# Nanobody replacements against the bacterial UPF0235 protein H6Q46_301

The target is the UPF0235 protein H6Q46_301: MNQKKNLQANLEAPKTITLEIRAHESGVTFPVIVQPRSKKNGVVGFSEGALKVKVTAPPVEGAANEALIELLSQTLRIRKSNIEILKMKTSRRKLIHCKGISVNEMKSFIKIIEP

The starting nanobody, numbered sequentially rather than by an antibody scheme: EVQLLESGGGLVQAGDSLRLSCAASGRTFRIGAMGWFRQAPGKEREFVAAINFIDGDTYYADSVKGRFTISRDNAKNTVYLQMNSLKPEDTAIYYCAALRFLIEGLPRVEEAYQYWGQGTQVTVSS

All structures and changes in binding described here are computed predictions, not laboratory measurements.

## F29->S + I103->V + A112->G

With these replacements, the modelled interaction gets much weaker. In the starting binder, F29 in CDR1 lies against target R77, I78 and R79. In CDR3, I103 meets target F109 and I113, while A112 only grazes target I112. Each replacement removes nonpolar surface, which may explain the loss, but the mutant cannot be placed reliably enough to tell which matters.

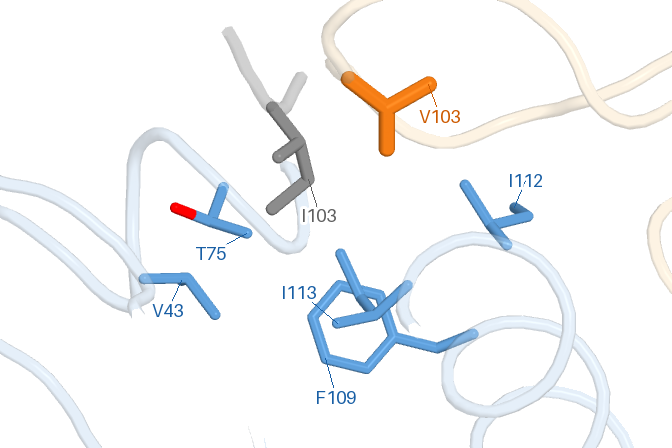
I103->V near target V43, F109 and I113, with the old side chain gray, the new one orange and target residues blue. Only one of the repeated predictions is pictured each time, with dashes for its possible hydrogen bonds; a bond that most other predictions lack is treated as absent in the text.

## I54->V + I103->V + E111->K

This mutant comes out ahead in the prediction and becomes the parent. Binder V54 in CDR2 keeps the contact with target Q74 and adds R77, while binder V103 keeps target F109 and I113 and adds V43. Binder E111 has no steady partner, whereas the lysine brushes target K111, I112 and E114, whose acidic side chain may suit a positive neighbor.

Elsewhere, binder F29 lets go of target R77 and I78, binder R30 settles against R77 despite their like charges, and binder Q114 reaches target I112. No single replacement can be credited.

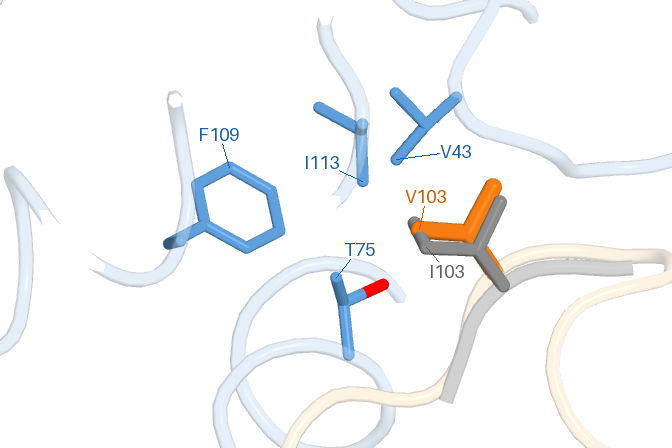
I103->V among target V43, T75, F109 and I113.

## F101->Y + E104->Q

The calculation strongly disfavors this pair of CDR3 replacements. The parent's F101 sits in a largely nonpolar patch of target L76, I101, S108, F109 and I112, and its E104 forms a salt bridge with target K40. A buried hydroxyl and a lost charge could both be costly, although the mutant has no dependable pose to check.

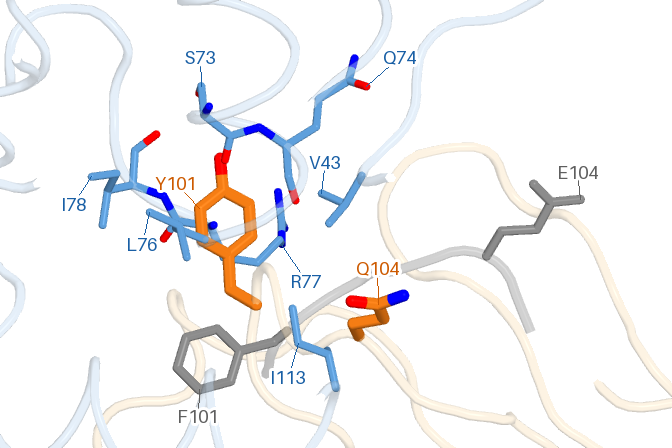
F101->Y + E104->Q laid onto the parent's pose, with target V43, L76, R77 and I113.

## R100->P + F101->H + Q114->D

The mutant falls far behind in the prediction, with no clear binding position. The parent's R100 hydrogen-bonds to the backbone of target L76 and pairs with target E105. Proline can do neither, and it constrains the loop. Histidine also makes the binder's ring at 101 smaller and more polar, and aspartate puts a charge where binder Q114 rests on target I112.

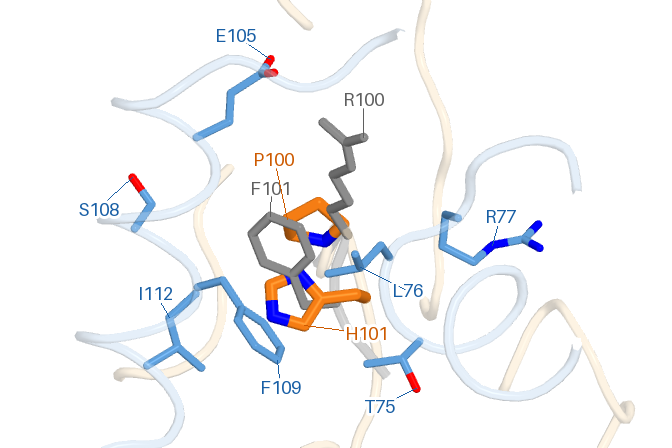
F101->H + R100->P superimposed on the parent's pose, near target L76, E105, F109 and I112.

## V54->I + L106->F

Enlarging these two side chains makes the modelled interaction much weaker and the pose uncertain. In the parent, V54 touches target Q74 and R77, and L106 in CDR3 leans on target I112. Isoleucine at 54 is compatible with the starting pose, so suspicion falls on the bulky ring at 106, though its effect is not isolated.

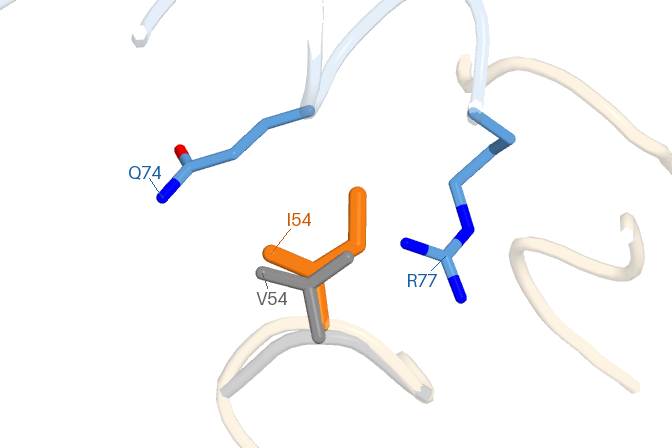
V54->I overlaid on the parent's pose beside target Q74 and R77.

## R30->Y + I31->L + F101->L

This combination is heavily disfavored by the calculation, which finds no convincing placement. The parent's R30 lies near the like charges of target R77 and R79, and its I31 backbone hydrogen-bonds to R77. Any relief from removing that repulsion is evidently outweighed, perhaps because leucine at binder 101 fills the target's nonpolar patch less well than phenylalanine.

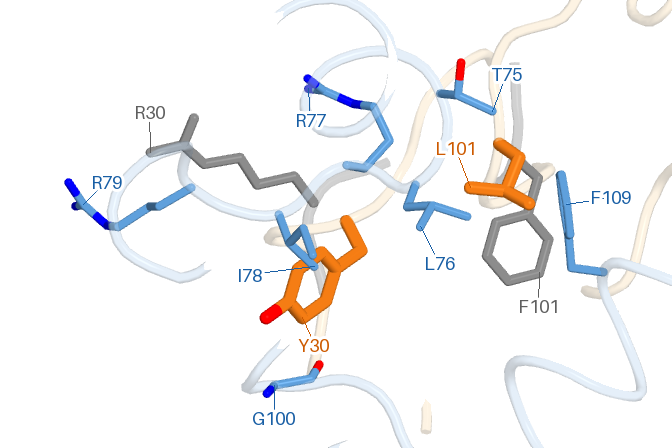
F101->L + R30->Y laid onto the parent's pose, with target L76, R77, R79 and F109.

## F101->T + E104->Q + Q114->L

Predicted binding drops sharply, and no reliable complex emerges. Threonine is probably too small to replace the binder's ring against target L76 and F109, and glutamine gives up the charge pairing with target K40. Leucine at binder 114 could in principle suit target I112, which the parent's glutamine touches, but it does not rescue the mutant.

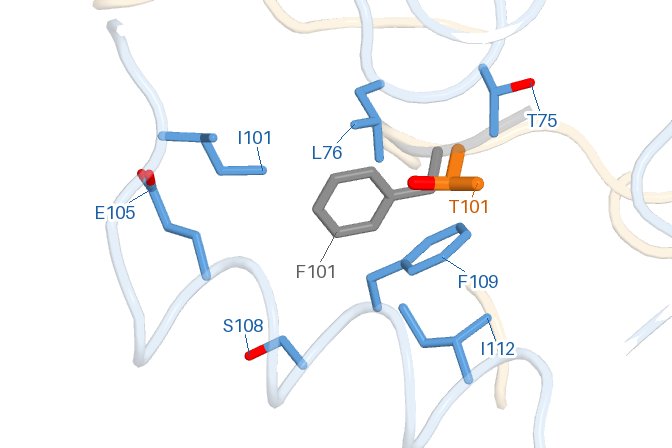
F101->T set on the parent's pose among target L76, I101, F109 and I112.

## F101->M + E104->D

The pair comes out far behind the parent in the prediction. Methionine keeps binder 101 nonpolar but trades a flat ring for a flexible chain. Aspartate keeps the charge facing target K40 but shortens its reach. With the pose unresolved, one can only infer that shape or length matters as well as chemical class.

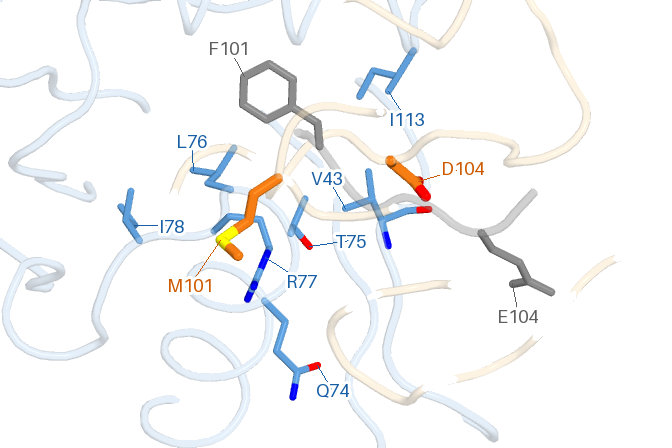
F101->M + E104->D overlaid on the parent's pose, with target V43, L76, R77 and I113.

## R100->K + F101->W

The modelled interaction weakens greatly, leaving no trustworthy pose. Lysine retains the charge of binder R100 but lacks the branched head that may let it engage the target's L76 backbone and E105 together. Tryptophan keeps binder 101 aromatic, yet may be too large for the space beside target F109 and I112.

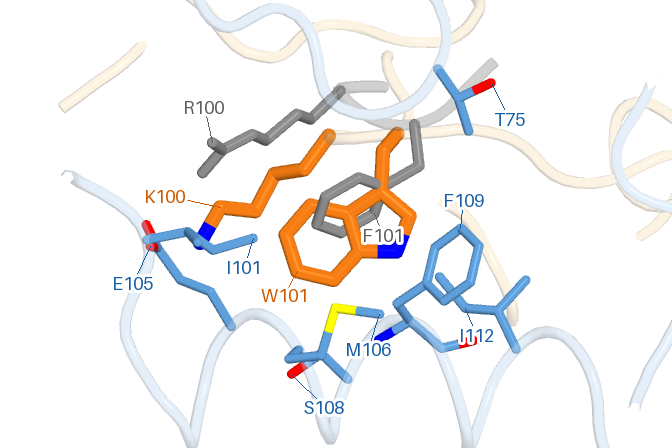
F101->W + R100->K near target I101, E105, F109 and I112.

## R30->L + L102->Y + V103->I

This mutant is disfavored by the calculation. Binder Y102 keeps the main-chain hydrogen bond to target T75 and adds packing against Q74 and T75. However, binder L30 only skims target R77, and binder I103 trades target V43, F109 and I113 for I112. Binder V54, F101 and Q114 also lose target R77, I101 and I112, respectively, so the added packing seems not to repay the wider loosening.

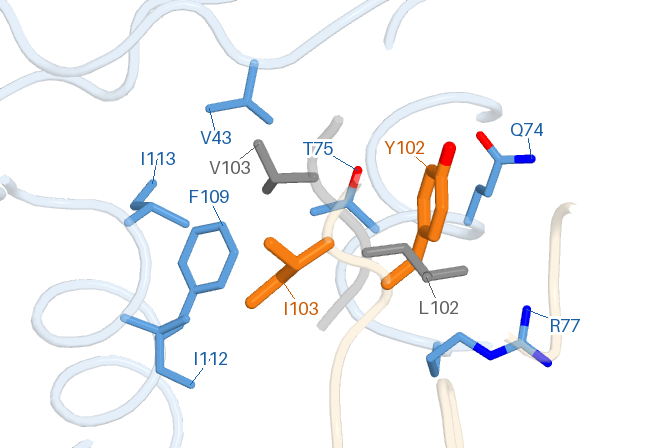
V103->I + L102->Y with target V43, Q74, T75, F109 and I112.

## R30->N + I31->L + L102->D

The prediction puts this mutant far behind and cannot settle its position. The parent's I31 and L102 use their backbones to bond with target R77 and T75, so other side chains could in principle keep those bonds. Altered loop shape, the new charge at 102 or the loss of binder R30's packing against target R77 might be responsible.

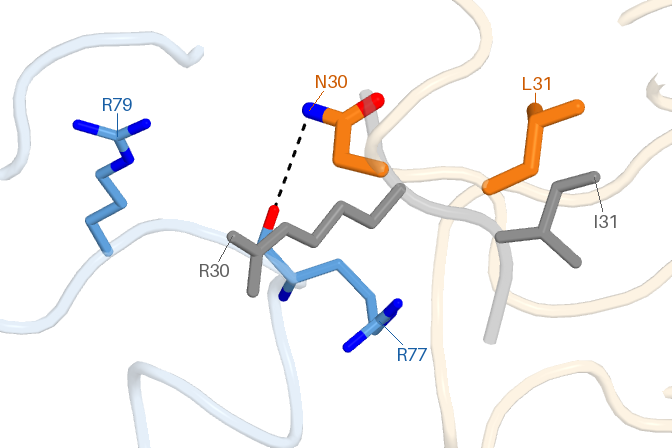
R30->N + I31->L beside target R77 and R79.

## F29->S + Q114->R

The modelled interaction gets stronger, and both replacements pass into the parent. Binder F29 has no steady contact by this stage, and serine only grazes target R77. Binder R114 gives up the glutamine's contact with target I112.

The likelier gain is indirect: binder R30 leaves the like-charged target R77 and recovers its starting hydrogen bond to the target G100 backbone and salt bridge with E105. F29->S also appears in the first, disfavored mutant, so its value probably depends on the surrounding sequence.

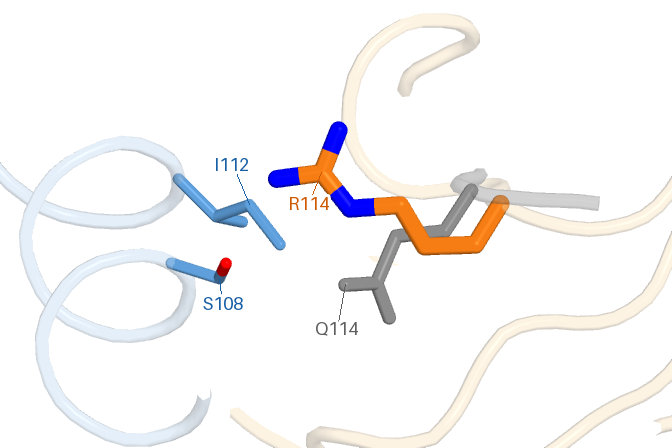
Q114->R near target S108 and I112.

## A33->G + D55->S + P107->L

The calculation favors this mutant, which becomes the parent. None of these binder positions, one in each CDR, steadily contacts the target before or after. Elsewhere, binder K111 gains a hydrogen bond to the target E114 backbone, binder F101 exchanges target I101 for E105, and binder V54 and R100 stop pressing against target R77. These mixed changes do not clearly explain the gain, which may reflect freer loops.

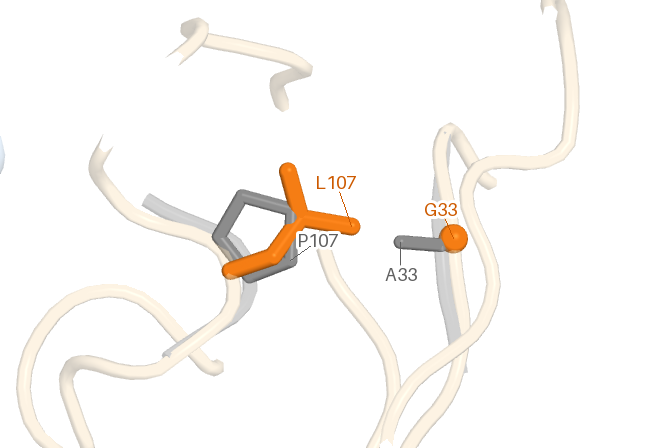
A33->G + P107->L with the old binder laid onto the new pose and no target residue near enough to draw.

## R30->Y + G32->Y + V54->L

Here the modelled interaction becomes far weaker. Both binder tyrosines lie against target R77, and the backbone hydrogen bond to R77 passes from binder I31 to Y30. Binder L54 still meets target Q74. The arginine's bonds to target G100 and E105 are gone, however, as is binder F101's contact with E105. Aromatic packing appears a poor substitute for that polar network.

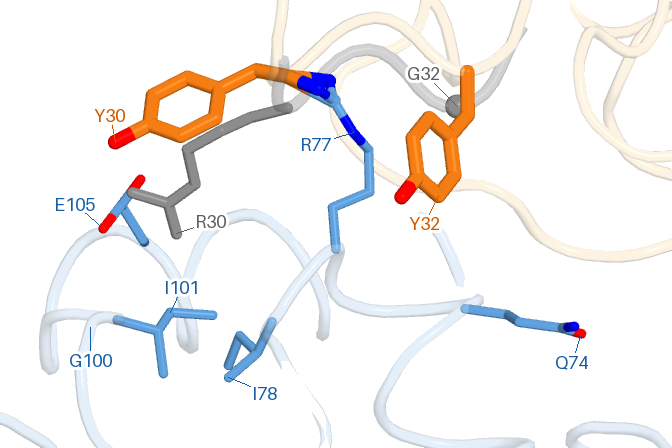
R30->Y + G32->Y with target Q74, R77, G100 and E105.

## E104->H + V109->Q + K111->Y

These CDR3 replacements are strongly disfavored in the prediction. Binder H104 loses the salt bridge with target K40, and binder 109 has no steady contact either way. Binder Y111 keeps target I112 and adds P115, but forfeits the hydrogen bond to the E114 backbone. Packing returns at target R77 and I101, which suggests that the lost polar bonds count for more.

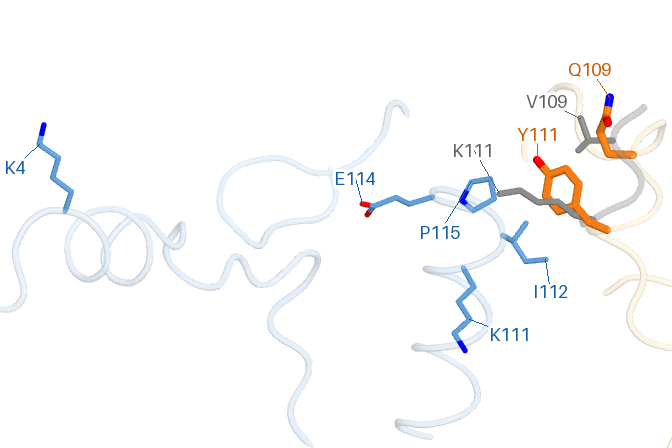
K111->Y + V109->Q near target I112, E114 and P115.

## F53->S + F101->H

This pair lands far behind in the prediction, without a well-defined pose. The parent's F53 in CDR2 has no steady target contact, whereas its F101 touches target L76, E105, F109 and I112. The polar histidine is the likelier cause, though F53 could help shape the loops.

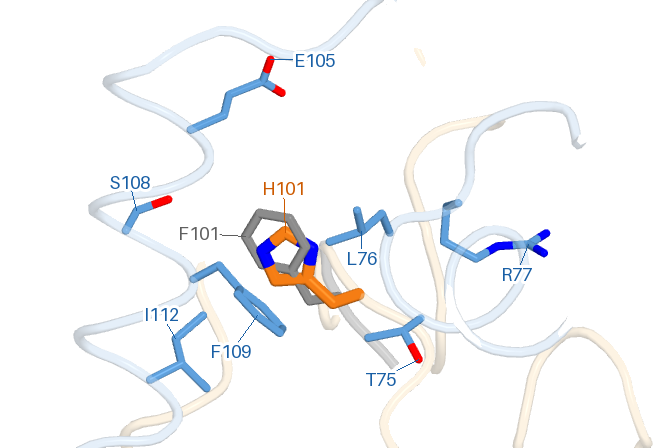
F101->H laid onto the parent's pose among target L76, E105, F109 and I112.

## I54->V + I103->V + E111->K + F29->S + Q114->R + A33->G + D55->S + P107->L

The best design carries these replacements, has a confidently modelled interface and comes out far ahead of the start in the prediction: EVQLLESGGGLVQAGDSLRLSCAASGRTSRIGGMGWFRQAPGKEREFVAAINFVSGDTYYADSVKGRFTISRDNAKNTVYLQMNSLKPEDTAIYYCAALRFLVEGLLRVEKAYRYWGQGTQVTVSS

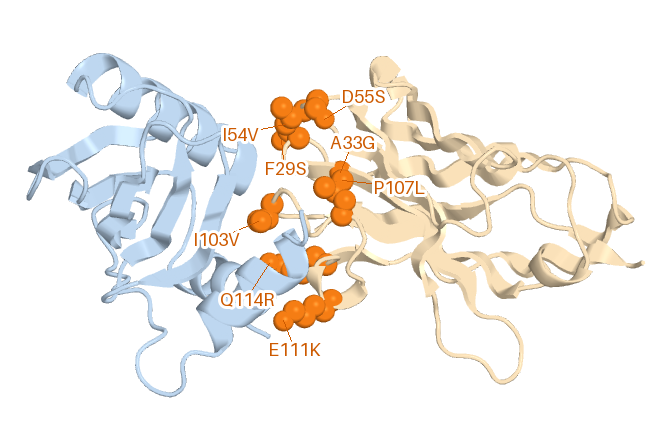
The final complex, with the target pale blue, the binder pale orange and side chains that differ from the start as orange spheres.

The predictions favor phenylalanine at binder 101, seated against target L76, F109 and I112. Every mutant that changes it fares far worse, whether the substitute is smaller, larger or more polar, although each also carries other replacements.

Around that ring, they favor charged binder side chains with enough reach. R30 and R100 pair with target E105 and bond to the target backbone at G100 and L76, respectively. Binder E104 pairs with target K40, binder K111 reaches the target E114 backbone, and in the final model binder R114 hydrogen-bonds to target S108. The backbones of binder I31 and L102 hold target R77 and T75, while a compact valine at binder 54 rests on target Q74.

The calculations argue against trading these polar bonds for aromatic packing and, more tentatively, against extra bulk at binder 54, 103 and 106. Loop positions outside the contact surface are worth varying, since changes there can strengthen the modelled interaction while leaving its main side chains in place.